Nanobody design against the pyocin activator protein PrtN

The nanobody covers a largely hydrophobic patch on PrtN, a protein from Gammaproteobacteria, formed by the N-terminal helix and nearby strands and loops. All structures and binding outcomes here are predictions from modeled complexes, not measurements.

Target sequence: MNTAFLLMAQFNKAIVPLDEICKTYFGLESRTAQNYAKAGRLPVAAFRTGSSNKAPWLVNITDLAEYLDKQRDAAKQDQINVA

Starting nanobody: QVQLVESGGGLVQAGGSLRLSCAVSGRTSSVYTAGWFRQAPGKEREFVAGIEWRSGTTYVADSAKGRFTISRDNAKNSVYLQMDSLKPEDTALYYCAAMALSPVPSPYGPVYELYWGQGTQVTVSS

Co-folded model of the target and the binder:
């Protein structure tokens, strides 16, 4: 839960636009991230709240936090396995 | 739905100590994590320390490790920050914050909300 706490403090909202987070956390430029969201290829669920194809893609900050924790844990295990 | 009230700030000499308190009220059963952030003039707000409400697991920022201790009083629904060996660079407005589960249902999964206190000033003179 600490990762979610820190992220929520950083963004000051529970639901964030994909465009605000995609480069930092997924290494994707906005256009690519939107295409991945549409294709269901993002590692975290992204969604829209409207019927417009111009509505922003959104991510629940807690889902992002869980993904980041899993990536950190996997990286720690890889370090152990390589040793 | 969750209210936070800080206290315990003030003026203290370098090397001194202060204990900040944060009283948590309202829907306290929905709180998952609470902690402290600080903001000095002209700087971005930064994390200081956090505590998981049920497990008691604590997290302290590198800048505060070995000097600051976060704790929770189960009976009083209060969170404390014990600040020892204070330095002038610790001067800031200190905010208590809590992450709590939103009471509003969401089709996008559980939604958490972040609540902030008003802040309490800590000033460390050289």
């Amino acid at each position: 839960m600490n990762t979610a706490f820190l992220l929520m403090a950083q963004f000051n909202k529970a639901i964030v636009p994909l465009d605000e987070i995609c480069k930092t956390y997924f290494g994707l430029e906005s256009r690519t991230a939107q295409n991945y969201a549409k294709a269901g290829r993002l590692p975290v669920a992204a969604f829209r709240t409207g019927s417009s194809n111009k509505a922003p893609w959104l991510v629940n900050i807690t889902d992002l936090a869980e993904y980041l924790d899993k990536q950190r844990d996997a990286a720690k295990q890889d370090q152990i396995n390589v040793a | 739905q969750v209210q936070l009230v800080e206290s315990g700030g003030g003026l203290v000499q370098a090397g001194g100590s202060l204990r900040l308190s944060c009283a948590v009220s309202g829907r306290t059963s929905s709180v998952y994590t609470a902690g402290w952030f600080r903001q000095a003039p002209g700087k971005e707000r930064e994390f200081v320390a956090g505590i998981e409400w049920r497990s008691g697991t604590t997290y302290v920022a590198d800048s505060a490790k070995g000097r600051f201790t976060i704790s929770r009083d189960n009976a009083k629904n209060s969170v404390y920050l014990q600040m020892d060996s204070l330095k002038p660079e610790d001067t800031a407005l200190y905010y208590c914050a809590a992450m709590a589960l939103s009471p509003v249902p969401s089709p996008y999964g559980p939604v958490y909300e972040l609540y902030w206190g008003q802040g309490t000033q800590v000033t460390v003179s050289s």

Numbering runs sequentially along each chain, without an antibody scheme. All edits are to the nanobody, and each variant is built on and compared with the current lead, initially the starting design.

With Y32L and E113M, the predicted grip on the target is about as tight as before. In CDR1, Tyr32 lies against target Met1, which leucine only grazes. CDR3 position 113 skims target Met8 with either side chain, so the added hydrophobicity finds little to cover. Neither edit is kept.

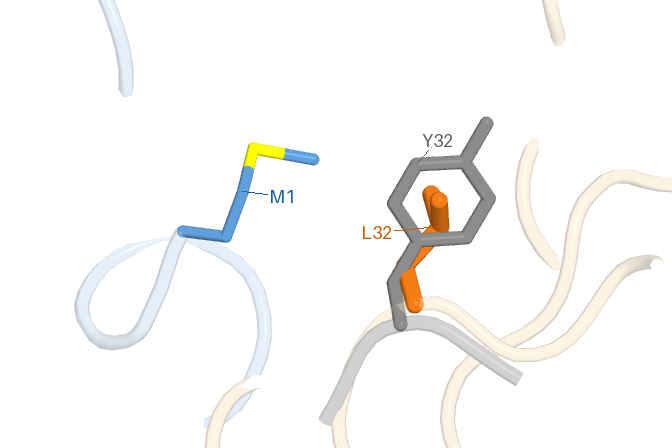
Y32L beside target Met1, with the old side chain gray, the new one orange and target residues blue. The close-ups each come from a single predicted structure, whose polar contacts are dashed; the text goes by what most predictions agree on, which may be fewer bonds.

Y59T with L114W is predicted to be strongly unfavorable. Tyr59 in CDR2 had rested on target Asn2, and Leu114 in CDR3 on target Phe5, Met8 and Ala9. The variant has no reliable placement. Tryptophan may crowd the helix, but the shortened side chain at 59 could also matter.

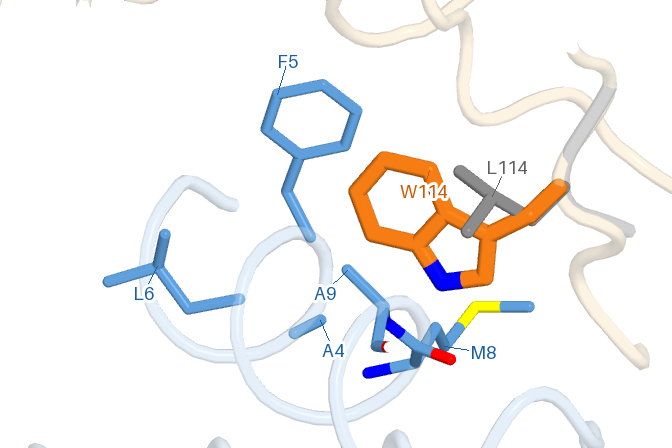
L114W overlaid on the lead's pose, near target Phe5, Met8 and Ala9.

Under G109H and L114D, the modeled interface becomes far weaker. Gly109 had only brushed target Asn60, and the binder now finds no convincing pose. Aspartate would put a charge against the nonpolar helix face that Leu114 covers, a plausible cost, though histidine might also disturb the loop.

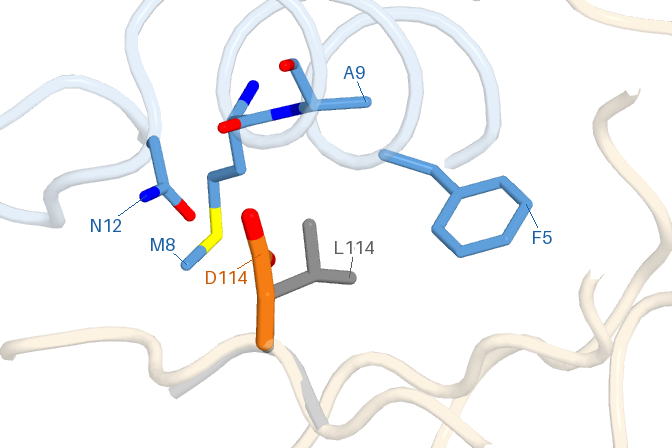
L114D overlaid on the lead's pose, near target Phe5, Met8, Ala9 and Asn12.

The P110K, L114M variant has a tighter predicted grip and becomes the current lead. Lys110 keeps proline's backbone hydrogen bond to target Asn60, and flexible, nonpolar Met114 covers the same three helix residues as leucine. Binder Glu52 gains a hydrogen bond to the target Met1 backbone, while binder Met99 loses Met1 and Tyr112 loses Met1 and Met8. Neither edit can be credited alone.

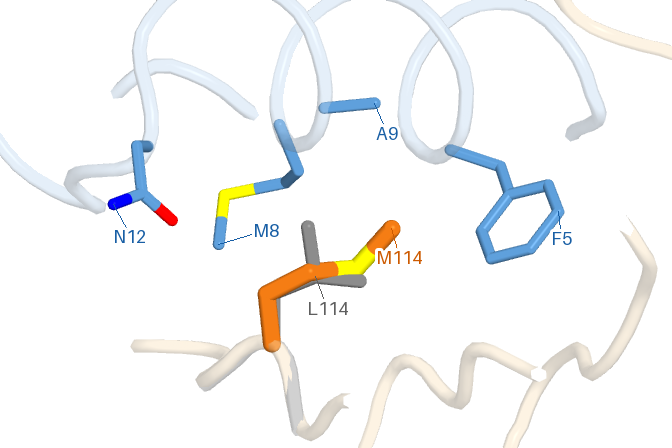
L114M among target Phe5, Met8, Ala9 and Asn12.

Y32D with Y112V has essentially no predicted effect. Asp32 gives up tyrosine's contact with target Met1 and just reaches Asn2. In CDR3, Val112 adds target Met8 to the existing Thr62 contact. Binder Lys110 gains a backbone hydrogen bond to Thr62, but Glu52 loses its bond to Met1. These changes may cancel, and the lead stands.

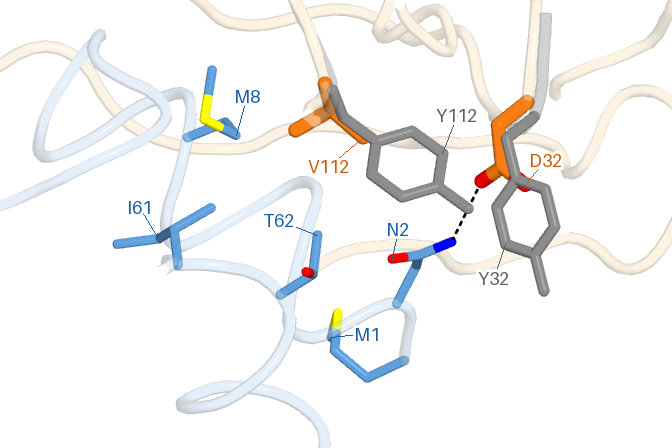
Y112V and Y32D with target Met1, Asn2, Met8, Ile61 and Thr62.

Under A98Y and K110Q, the computed interface weakens. Ala98 had grazed target Phe5, but neither new residue holds a lasting contact. Binder positions 108 and 110 lose their backbone bonds to target Asn60, and Glu52 its bond to Met1, suggesting that CDR3 has shifted.

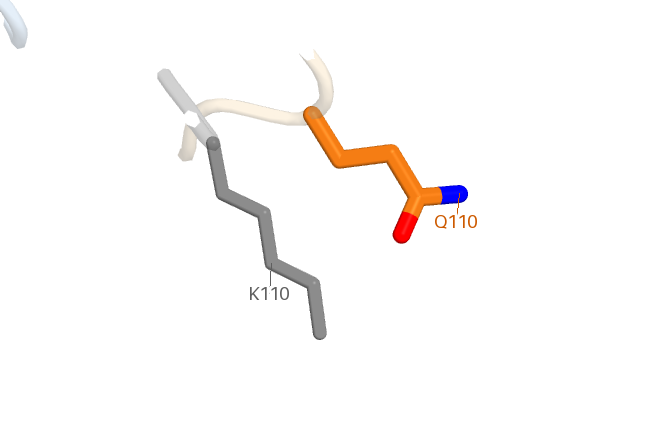
K110Q with the old binder overlaid on the new pose, and no target residue near enough to draw.

With A34V and A98F, the grip is predicted to loosen. Both larger side chains merely skim target Phe5, as the alanines did. Binder Thr33 gains a hydrogen bond to target Asn2, while Glu52 loses its bond to Met1. Both aromatics tried at 98 accompany a decline, so room there may be limited.

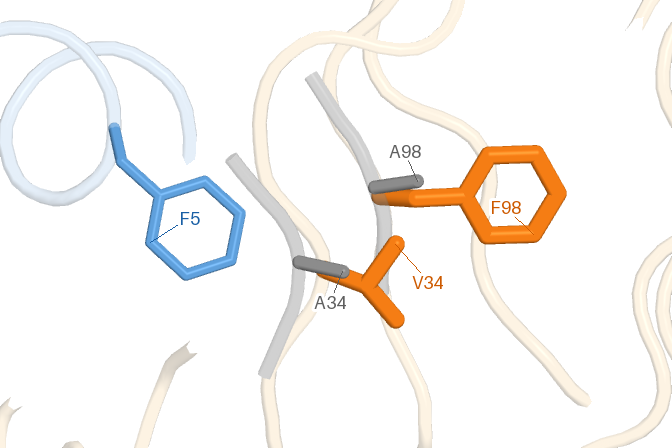
A34V and A98F beside target Phe5.

The combination of I51Y, Y59L and Y112V is neutral in prediction and is not kept. Tyr51 brushes target Asn2, where isoleucine made no consistent contact, Leu59 takes over tyrosine's contact with Asn2, and Val112 again adds target Met8. Binder Glu52 and Met99 settle against target Met1, and Glu52 bonds to the Asn2 backbone. These extra contacts leave the flat result unexplained.

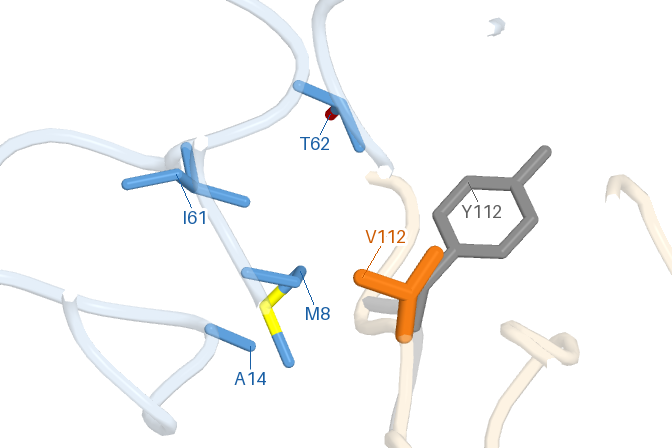
Y112V with target Met8, Ala14, Ile61 and Thr62.

Under G35N and Y112F, the modeled interface becomes much weaker, with no dependable pose. Tyr112, which rests on target Thr62, loses only a hydroxyl. Gly35 sits at the edge of target Phe5, so an added polar side chain may obstruct that ring, though the edits are not separated.

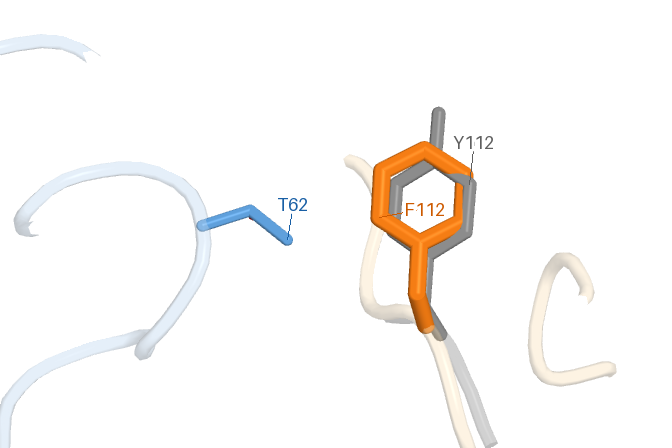
Y112F overlaid on the lead's pose, beside target Thr62.

The I51Y, V111I, Y112V variant is predicted to grip more tightly and becomes the current lead. Position 51 stays clear of the target, and Val112 meets target Met8 and Thr62. Val111 had only skimmed target Ala14, Ile15 and Asn60, whereas the longer Ile111 nestles against Ile15. Since the other two edits appeared in a neutral variant, this hydrophobic contact is a likely contributor, although that variant also carried Y59L.

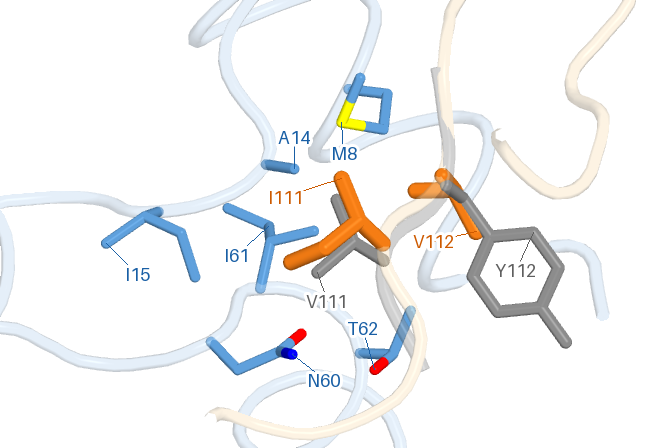
Y112V and V111I with target Met8, Ala14, Ile15, Asn60 and Thr62.

Y32D with Y59L is computed to be favorable, and both edits join the lead. Where Tyr32 now only grazed target Met1, Asp32 hydrogen-bonds to its backbone, a natural partner for a carboxylate at a chain's amino end. Leu59 stays against target Asn2, and binder Glu52 gains contact and a backbone bond there. Each edit appeared earlier in a neutral variant, so the benefit seems to depend on context.

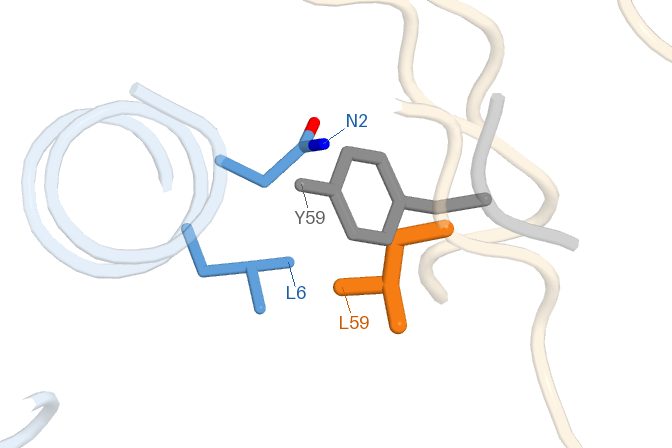
Y59L beside target Asn2 and Leu6.

Under T57V and V112R, the predicted interface weakens sharply. CDR2 position 57 still only brushes target Asn2. Arg112 leaves target Met8 for Met1 and Thr62. Binder Asp32 and Thr33 lose their bonds to the Met1 backbone, and Thr33 its Asn2 contact, although Glu52 gains a bond to Met1. The long, charged arginine may unsettle this polar cluster.

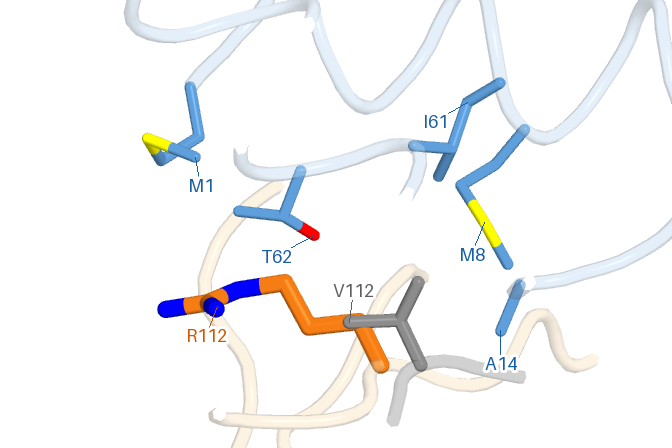
V112R with target Met1, Met8, Ala14, Ile61 and Thr62.

With Y108W and I111L, the modeled grip is no tighter or looser, and the lead stands. Trp108, like tyrosine, lies on target Phe47 and Thr49 and keeps the backbone bond to Asn60. Leu111 retains target Ile15 and adds Ala14. Both CDR3 sites appear to tolerate similar chemistry.

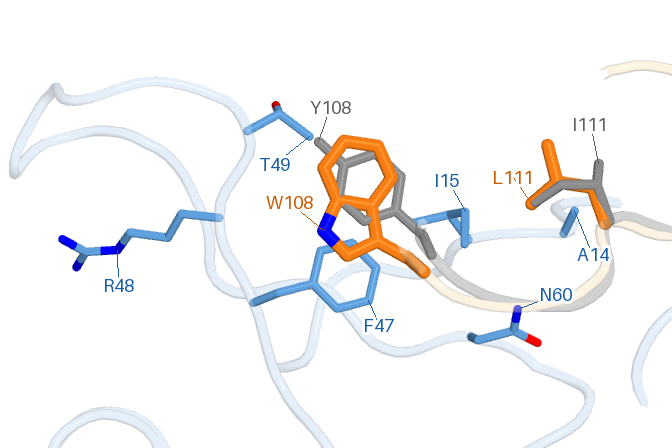
Y108W and I111L with target Ala14, Ile15, Phe47, Thr49 and Asn60.

G35Q with T57S is predicted to be highly unfavorable. The original residues lightly touch target Phe5 and Asn2, respectively, and the variant cannot be placed with confidence. As with asparagine, a side chain at 35 may take space that Phe5 needs, though serine's share is unknown.

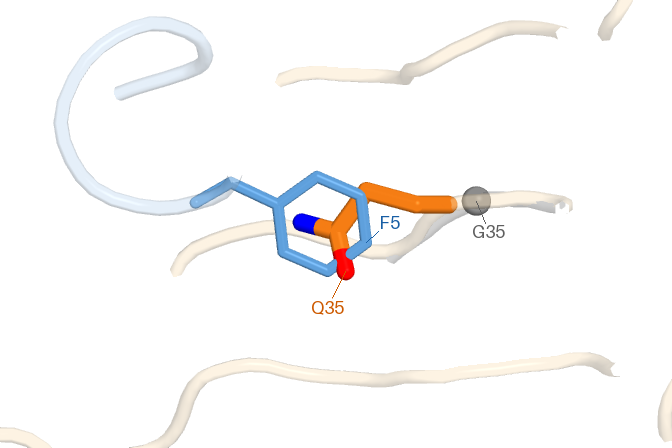
G35Q overlaid on the lead's pose, beside target Phe5.

Under T33S and T57W, the computed interface becomes far weaker. Thr33 had touched target Met1, Asn2 and Phe5 and bonded to the Met1 backbone; serine keeps only Phe5. Trp57 grazes Met1 instead of Asn2. Binder Asp32 and Glu52 lose their bonds to the target backbone, and binder Phe47 leaves Phe5. Either the missing methyl or the bulky indole could be responsible.

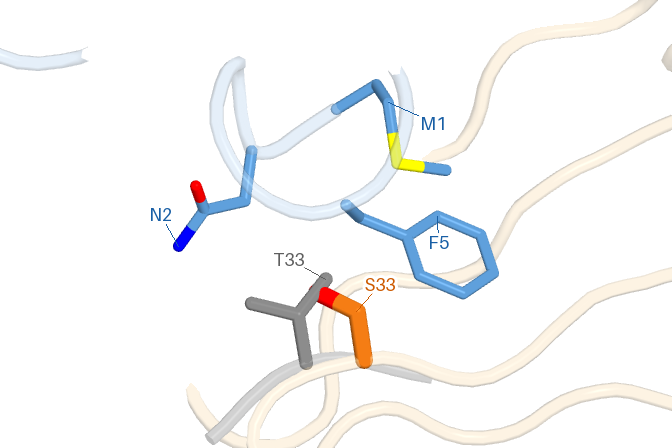
T33S with target Met1, Asn2 and Phe5.

The V112Y, M114F variant has a looser predicted grip. Tyr112 trades target Met8 for Thr62. Phe114 covers target Phe5, Met8 and Ala9 just as methionine does, but a rigid ring may fit them less well, consistent with the tryptophan variant.

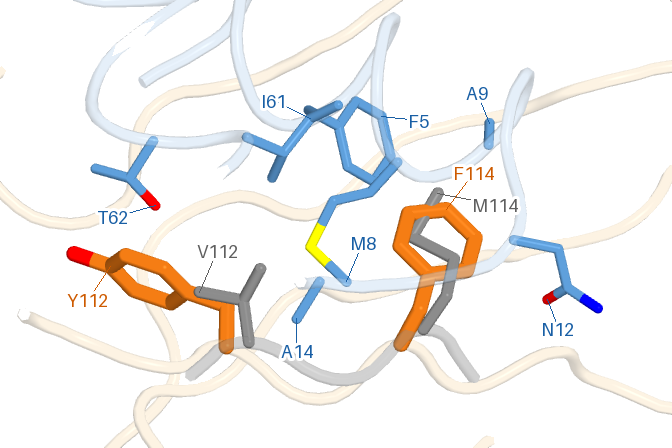
M114F and V112Y with target Phe5, Met8, Ala9 and Thr62.

The best design overall carries Y32D, I51Y, Y59L, P110K, V111I, Y112V and L114M. It has a confidently modeled interface and is predicted to bind far better than the start.

Final nanobody: QVQLVESGGGLVQAGGSLRLSCAVSGRTSSVDTAGWFRQAPGKEREFVAGYEWRSGTTLVADSAKGRFTISRDNAKNSVYLQMDSLKPEDTALYYCAAMALSPVPSPYGKIVEMYWGQGTQVTVSS

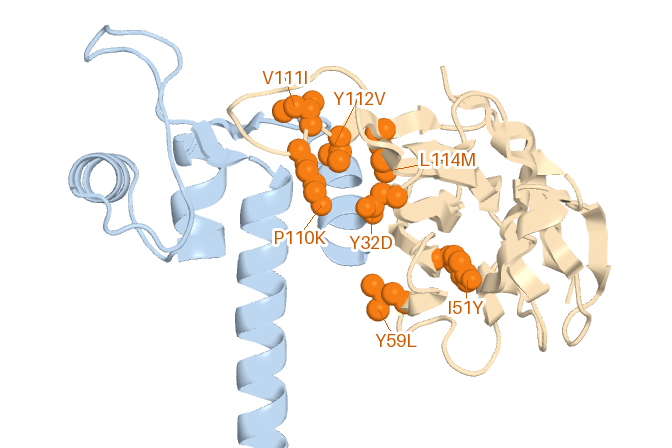
The whole final complex, with the target pale blue, the binder pale orange and side chains that differ from the start as orange spheres.

The predictions favor a nonpolar cover over the target helix from Phe5 to Ala9, supplied by binder Phe37, Phe47, Ala97, Met99, Trp116 and a flexible aliphatic residue at 114. At target Met1 and Asn2, they favor hydrogen bonds from binder Asp32, Thr33 and Glu52, with Leu59 alongside. Along CDR3, they favor an aromatic at 108 against target Phe47 and Thr49, backbone bonds from 108 and 110 to target Asn60, isoleucine or leucine at 111 against target Ile15, and compact valine at 112 against target Met8.

Although every edit was tested alongside others, the predictions argue against replacing binder Gly35, trimming Thr33, or placing aromatics at 98, arginine at 112, or a ring or negative charge at 114.